The target is a cell-wall binding lipoprotein from Bacillales.

Target sequence: MKKRFAGTALAAAMLLSACSFGASAEDRLSDAIGTIQEKEQPFLEAQEKMASLEKEEFGKFNEMMELTQEDREELSALAGEAGESADERLSLLEEGKEALDKAEKELSGLDEIGKDEEASVKEAVGKLKQSMSDRYAAHEEFSEVYEKTTGLQKELYNLATDEAADFQAIQQKVEAVNDGNAEVTAAADAFNEATEAVNEQKKAAYSAIGDTEEN

Starting minibinder sequence: MTDIEKFEKALLEMVDIFLPRPRLRAFSESKEEGKKEKEEFEKEQKKLKKEAEEFVKRIVKELREAQ

In silico complex, binder last:
């Protein structure tokens, strides 16, 4: 009687362990990546709105440059609109940062995928996770220079309406905005290079899984 | 350097700062799509730079003629 019940208990424990093996490593990787991509969607939407506002602000600044001193009220109105647009861009930047912070919290989902796999799969998934982390760090650097440069643009808009501002003050602010925009462009390029690194590591992780499962 | 010449220099320097920045890309895009997008961006940037420089030259010409 005791041996029959002990055998039944061991069989049940083995069945419970077998039932914990659900999705394949490929399916689990795809689900983890899909979750991260879904969390990134508000960031992508914010980026599109920011780009549209940047183009509109360029148009507003060109209009301001055509105005004469006799158009002081219109000049002030355009500068106010450009300043409000700059504030909206900063709000959208913050929304994007919050979305990527949430996406970054989902990176832990990659930790479990290589746990029961060959060492080559664990290493490839680890490199993918690191490349995603590096990409979010690149966005933090982009956000810092974007905030700084947007602040300088707002100061330039205010100087354009300041009757006391001399031309040298305006020229110095223009030069500061120029330097800031060069930093923004470099940070955007660095982010996109990090994006390409993620895509490369994603392909490598899937290839490692495929090779292991076929062998 | 005259005040108009300083103004022209500042405006020409501003052309580069108001050009569109690169779009931040999603990692779901292929390498081929990313390369194509970069090429299209560079083409658009050159077009807008030329248009903005022509705008600056017109404004400066008008200012010189008003003096």
């Amino acid at each position: 009687m005791k041996k029959r019940f002990a055998g039944t208990a061991l069989a049940a424990a083995m069945l419970l362990s077998a039932c914990s093996f659900g999705a394949s490593a490929e399916d689990r990787l795809s689900d983890a990546i899909g979750t991260i991509q879904e969390k990134e969607q508000p960031f992508l939407e914010a980026q599109e709105k920011m780009a549209s506002l940047e183009k509109e602000e360029f148009g507003k600044f060109n209009e301001m440059m055509e105005l004469t001193q006799e158009d002081r009220e219109e000049l002030s109105a355009l500068a106010g609109e450009a300043g409000e647009s700059a504030d909206e861009r900063l709000s959208l930047l913050e929304e994007g940062k919050e979305a990527l912070d949430k996406a970054e919290k989902e990176l832990s989902g990659l930790d479990e995928i290589g746990k029961d796999e060959e060492a080559s799969v664990k290493e490839a998934v680890g490199k993918l996770k690191q490349s995603m982390s590096d990409r979010y760090a690149a966005h933090e650097e982009f956000s810092e220079v974007y905030e700084k440069t947007t602040g300088l643009q707002k100061e330039l808009y205010n100087l354009a309406t300041d009757e006391a501002a001399d031309f040298q003050a305006i020229q110095q602010k223009v030069e500061a905005v120029n330097d800031g925009n060069a930093e923004v462009t470099a940070a955007a390029d660095a982010f996109n290079e990090a994006t390409e690194a993620v895509n490369e590591q994603k392909k490598a992780a899937y290839s490692a899984i495929g090779d292991t499962e076929e062998n | 350097m005259t005040d108009i010449e300083k103004f022209e220099k500042a405006l020409l320097e501003m052309v580069d700062i108001f050009l569109p920045r690169p779009r931040l890309r999603a990692f779901s895009e292929s390498k081929e799509e990313g390369k194509k997008e970069k090429e299209e961006f560079e083409k658009e940037q050159k077009k807008l730079k030329k248009e903005a420089e022509e705008f600056v030259k017109r404004i400066v010409k008008e200012l010189r003629e008003a003096q």

All structures and binding effects described here are computed, not measured.

Problem: What happens when the starting binder takes K6A in its first helix and P22Q in its loop?

Solution: Predicted binding is about the same, so the starting design remains the current lead. Lys6 rests against target Phe167, and Pro22 against target Thr185 and Ala188. Both replacements only graze the target, which suggests that neither contact is essential.

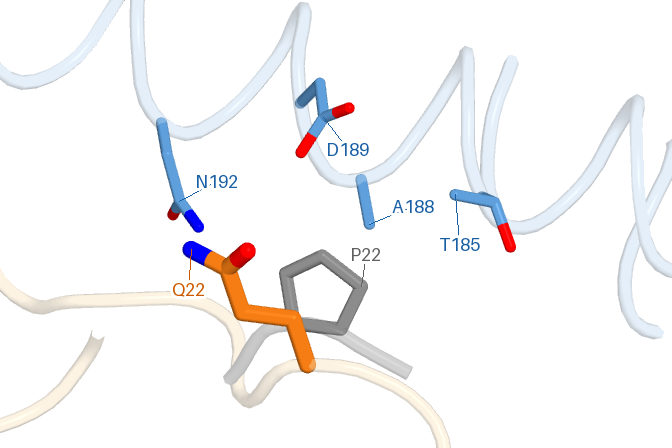
P22Q, with the old side chain gray, the new one orange, and target Thr185, Ala188, Asp189 and Asn192 blue. Here and below, any dashes link polar atoms that lie close in one sampled model; the description keeps to bonds found in a majority of the models.

Problem: How does a variant with M14L in the first helix and R25V in the loop compare?

Solution: The pair is computed to be neutral. Leu14 meets target Phe61 and Val174 as methionine does. Val25 gives up a salt bridge to target Glu196 but keeps the backbone hydrogen bonds to target Arg135, Asn192 and Thr195, which do not require an arginine.

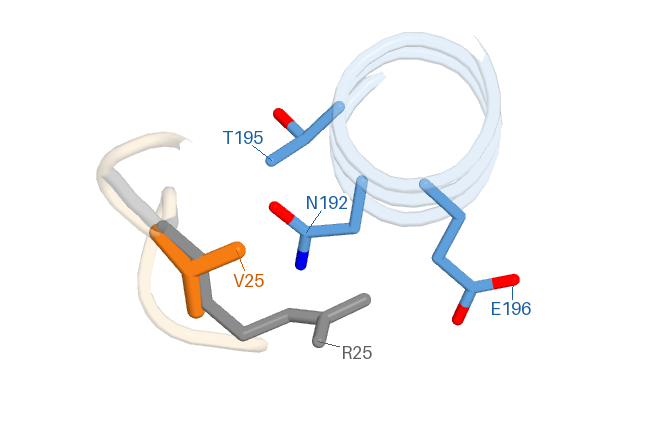
R25V beside target Asn192, Thr195 and Glu196.

Problem: Does K6L, on its own, make a difference?

Solution: The modelled interface fares much as before. Leu6 loses the contact with target Phe167 and finds no lasting replacement, again suggesting that this position contributes little.

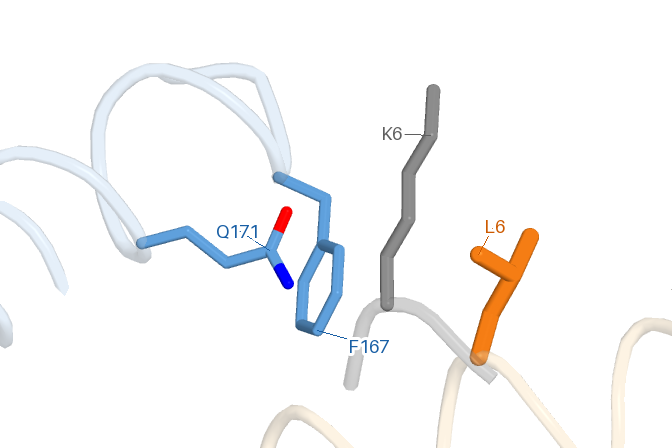
K6L with target Phe167 and Gln171.

Problem: What does an aromatic ring in the loop, R25Y, do?

Solution: Expected binding hardly moves. Tyr25 lies against target Asn192 and Thr195 and retains the backbone hydrogen bonds. The salt bridge to target Glu196 appears dispensable in this variant.

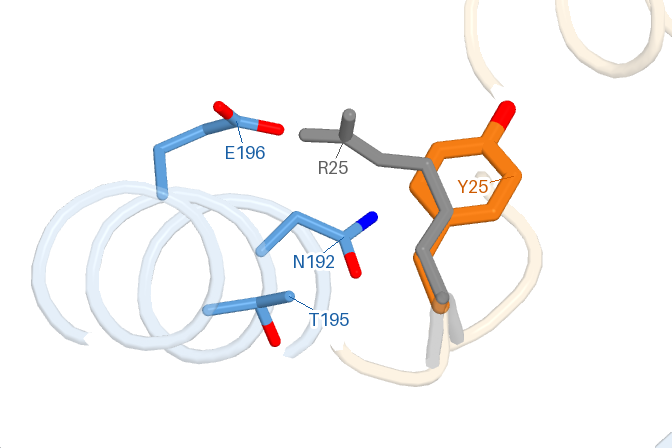
R25Y beside target Asn192, Thr195 and Glu196.

Problem: What if two loop arginines become leucines, through R21L and R25L?

Solution: The variant is predicted to bind about as well as the current lead. Arg21 forms a salt bridge with target Glu54, a hydrogen bond with target Gln47, and contacts with target Phe142 and Tyr146. Leu21 instead touches target Glu54 and Val184, with a backbone hydrogen bond to the former. Leu25 loses its salt bridge too, but keeps its backbone bonds to target Arg135, Asn192 and Thr195.

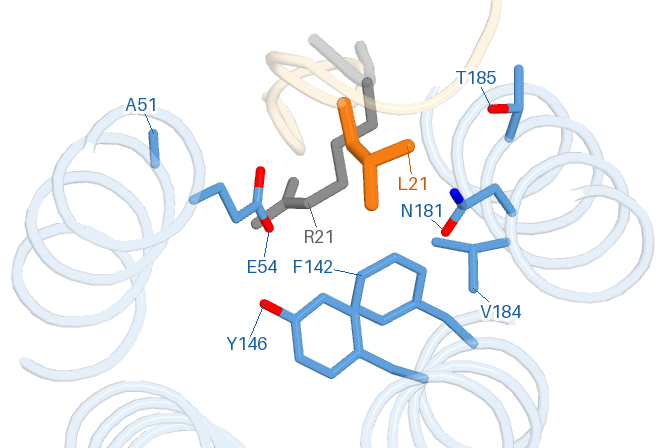
R21L among target residues including Glu54, Phe142, Tyr146 and Val184.

Problem: How does the design respond to F27K, a charge in place of a ring in the loop?

Solution: The computed effect is negligible. Phe27 fills a broad target patch that includes Ile33, Ile36, Met132 and Val198, whereas Lys27 merely brushes target Arg135 and Thr195. The contacts do not explain why so extensive a loss is tolerated.

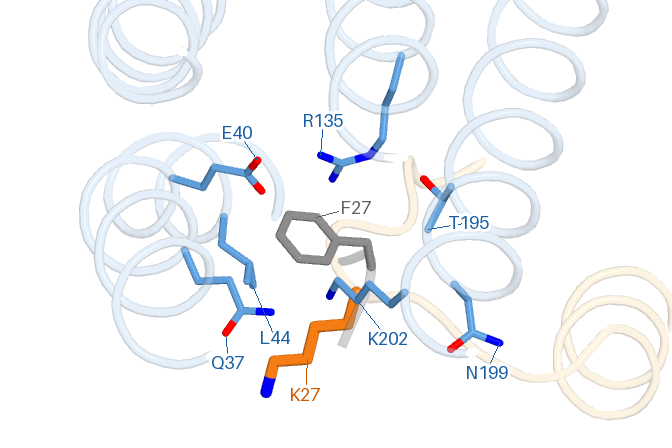
F27K with target residues including Gln37, Glu40, Arg135 and Thr195.

Problem: What follows from F55L in the second helix?

Solution: This variant is predicted to bind far better and becomes the current lead. Leu55 keeps phenylalanine's contacts with target Asn62 and Glu66 and adds target Met65. A smaller, branched side chain may let the helix settle more snugly against that nonpolar methionine. Binder Arg21 also rearranges its polar contacts, so the gain may not be wholly local.

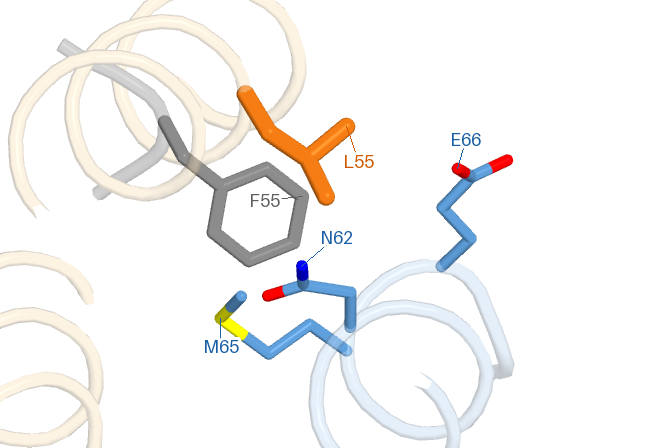
F55L beside target Asn62, Met65 and Glu66.

Problem: With Leu55 in place, what does P20K near the start of the loop do?

Solution: The modelled interface deteriorates. Pro20 only skims target Glu54 and Lys55, and Lys20 has no stable partner. Elsewhere, binder Leu11, Ile17 and Phe18 lose contact with target Met65, Val177 and Phe61, respectively. Proline's rigidity may help position the neighboring helix.

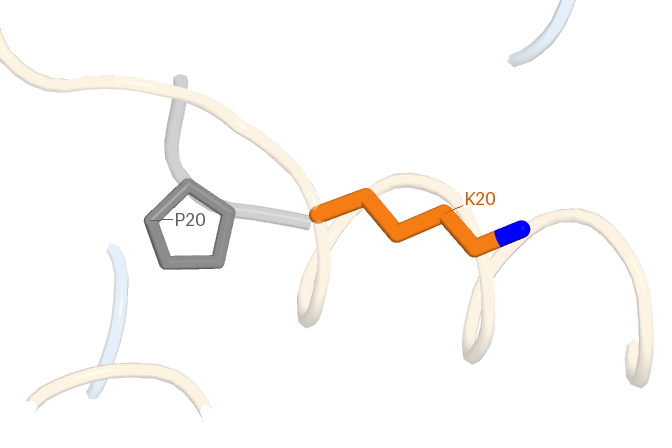
P20K, with the old binder laid onto the new pose and no target residue near enough to draw.

Problem: How does I17Y, late in the first helix, fare?

Solution: It is computed to be unfavorable. Ile17 sits against target Val174, Val177 and Asn178. Tyr17 leaves both valines and lies along target Asn178, Asn181 and Ala182. The ring is probably too bulky for the space that isoleucine occupies.

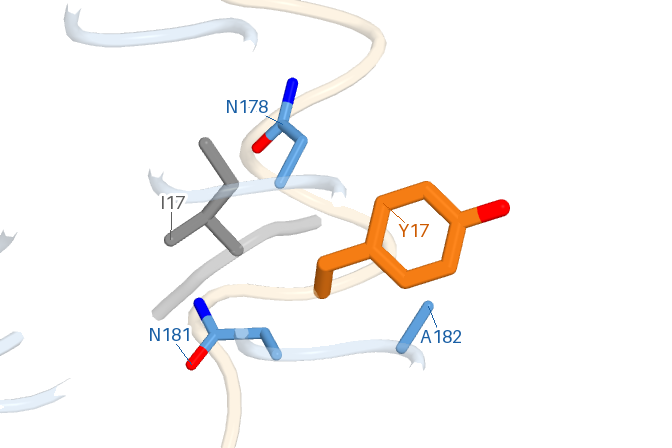
I17Y near target Asn178, Asn181 and Ala182, with the old binder laid onto the new pose.

Problem: What about methionine in the loop, R25M?

Solution: The variant is predicted to bind worse. Met25 keeps the backbone hydrogen bonds and loses the salt bridge to target Glu196. Valine, tyrosine and leucine lose it too without evident cost, although in binders with Phe55, so that loss alone does not explain the result.

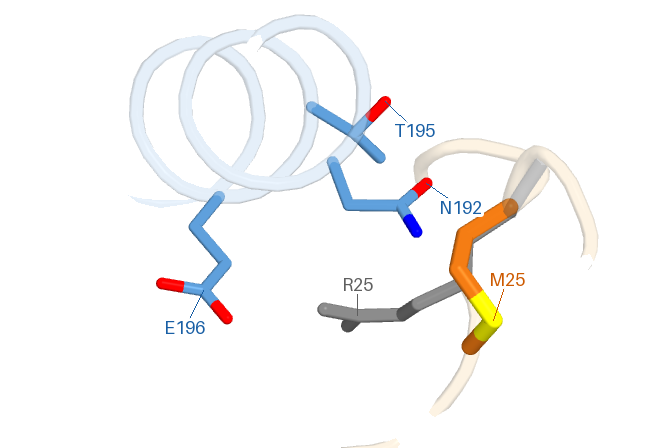
R25M beside target Asn192, Thr195 and Glu196.

Problem: What is the effect of L19F, where the loop begins?

Solution: The change is unfavorable in the model. Phe19 keeps leucine's contact with target Phe58 and adds target Lys55. However, binder Phe18 loses target Phe61 and Tyr157, and binder Ile17 loses target Val177. The larger ring seems to unseat its neighbors.

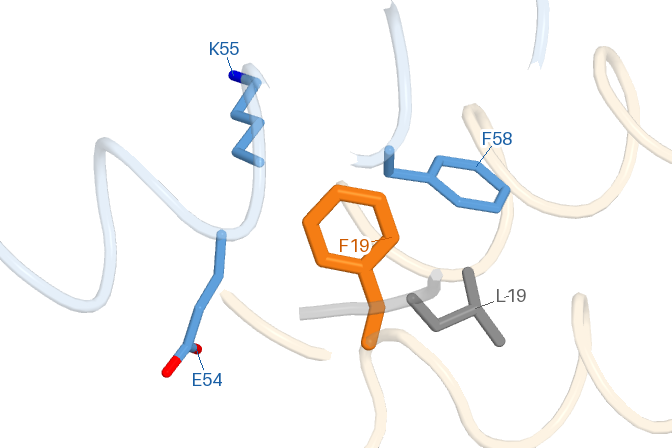
L19F beside target Glu54, Lys55 and Phe58.

Problem: What does A10L in the first helix do?

Solution: The modelled interface improves, and the change joins F55L in the current lead. Ala10 scarcely reaches target Phe167, while Leu10 nestles among target Phe167, Ile170, Gln171 and Val174. It likely covers a largely hydrophobic patch that alanine is too short to fill.

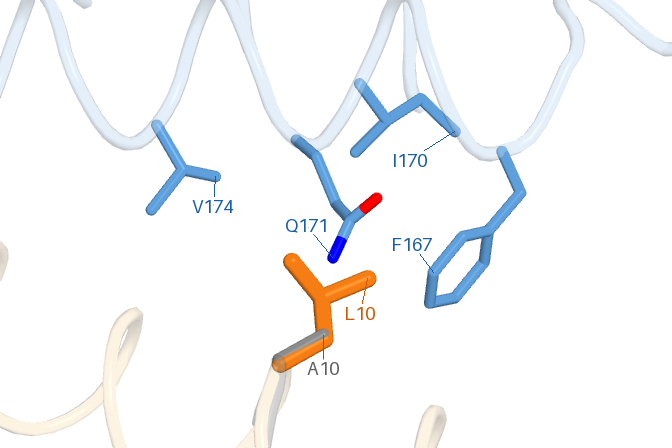
A10L with target Phe167, Ile170, Gln171 and Val174.

Problem: How do R21H in the loop and E37M in the second helix act together?

Solution: The variant is predicted to bind better, and both changes are carried forward. His21 keeps the contacts with target Glu54, Tyr146 and Val184. It gives up a salt bridge and side-chain hydrogen bonds, but also removes a positive charge near target Arg89, possibly easing repulsion. Met37, like the glutamate it replaces, has no persistent target contact. Neither change is tested alone, so the credit cannot be divided.

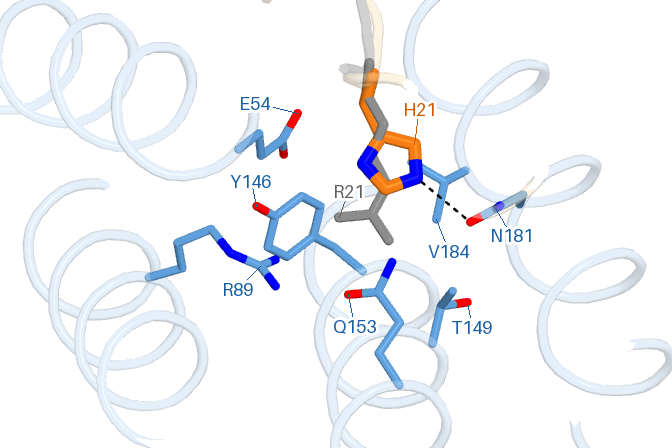
R21H among target residues including Glu54, Arg89, Tyr146 and Val184.

Problem: What happens when I17A shortens a side chain in the first helix?

Solution: Predicted binding holds level, and the current lead keeps Ile17. Ala17 still touches target Val177, and backbone hydrogen bonds now reach target Gln153 and Asn178 as well as Asn181. A closer approach may offset the lost bulk, which fits the idea that tyrosine is too large here.

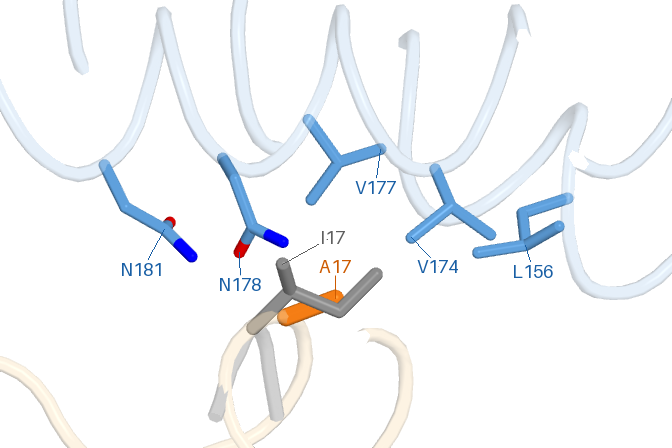
I17A with target Leu156, Val174, Val177, Asn178 and Asn181.

Problem: What comes of pairing F27L in the loop with L55I in the second helix?

Solution: Together they are computed to be neutral, and neither is kept. Leu27 loses target Ile33, Ile36 and Met132 but gains a backbone hydrogen bond to target Glu40. Ile55 has the same partners as leucine.

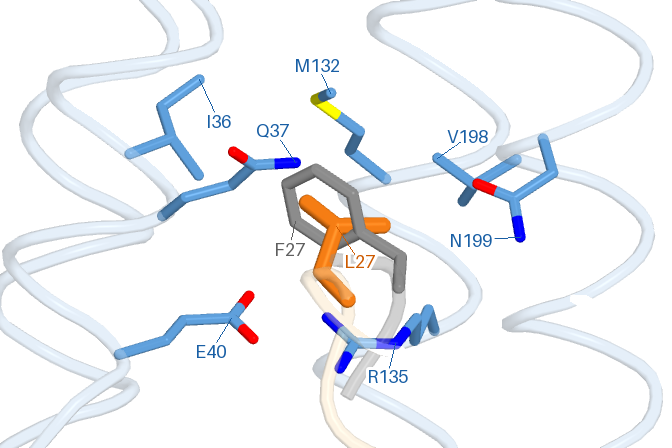
F27L in the paired variant, with target residues including Ile36, Glu40, Met132 and Val198.

Problem: What does L55I do alone?

Solution: The modelled interface neither improves nor deteriorates appreciably, so Leu55 stays. Ile55 meets target Asn62, Met65 and Glu66, suggesting that either branched side chain fits. An added salt bridge between binder Arg58 and target Glu66 brings no evident gain.

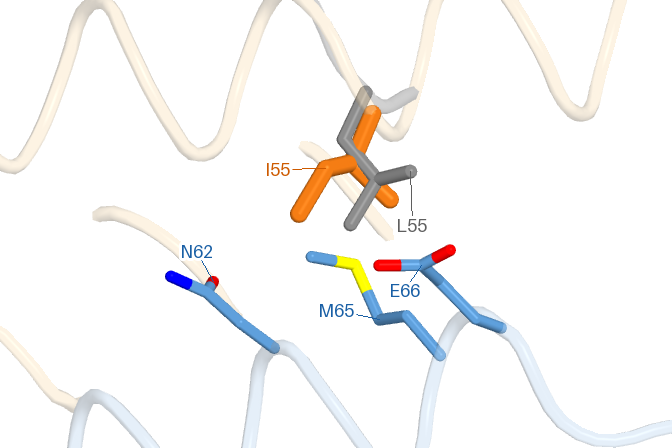
L55I beside target Asn62, Met65 and Glu66.

Problem: How does F27L behave by itself?

Solution: Expected binding is essentially unchanged, and Phe27 stays. Leu27 covers less of the hydrophobic patch but remains against target Glu40, Arg135 and Val198. New backbone hydrogen bonds to target Gln37 and Glu40 might compensate, though lysine is tolerated here without them.

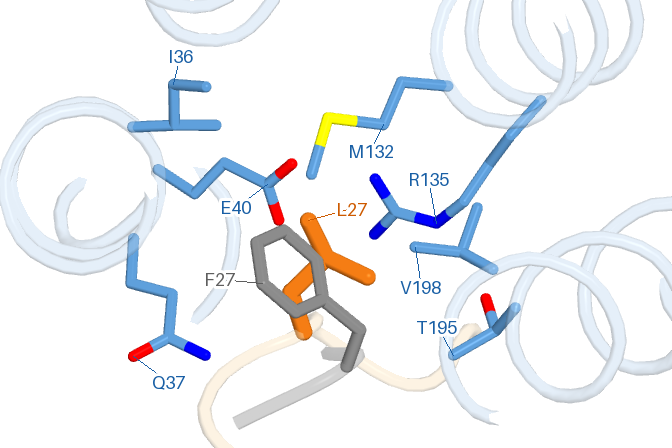
F27L alone, with target residues including Gln37, Glu40, Arg135 and Val198.

The best design overall carries A10L, R21H, E37M and F55L, and is predicted to bind far better than the starting binder.

Final sequence: MTDIEKFEKLLLEMVDIFLPHPRLRAFSESKEEGKKMKEEFEKEQKKLKKEAEELVKRIVKELREAQ

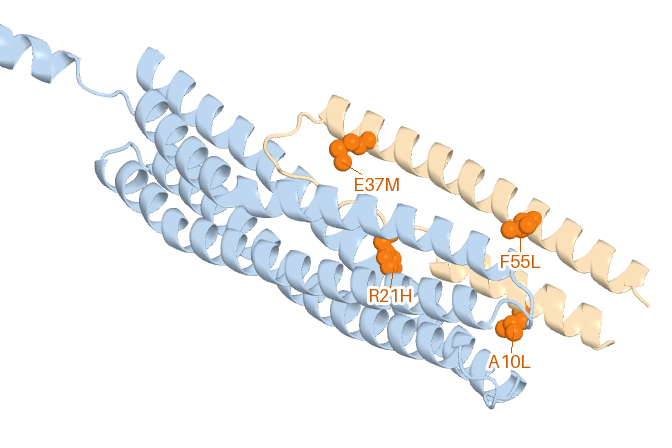
The whole final complex, with the target pale blue, the binder pale orange and the changed side chains as orange spheres.

For this target, the predictions favor hydrophobic side chains of well-matched size on both binder helices: leucine at position 10 for the patch around target Phe167 and Ile170, and leucine or isoleucine at 55 beside target Met65. Binder Met14 and Phe18 cover target Phe61, while position 17 accepts isoleucine or alanine against target Val177.

In the binder's loop, they favor Leu19, Pro20 and Arg25, along with His21 when it is accompanied by Met37 in the second helix. Position 25 supplies backbone hydrogen bonds with every side chain tried. Binder Leu24 sits among target Phe43, Phe142 and Phe191, though no variant tests it, and position 27 is tolerant despite its broad contacts. The predictions argue against aromatic bulk at binder positions 17, 19 and 55, lysine in place of Pro20, and methionine at 25.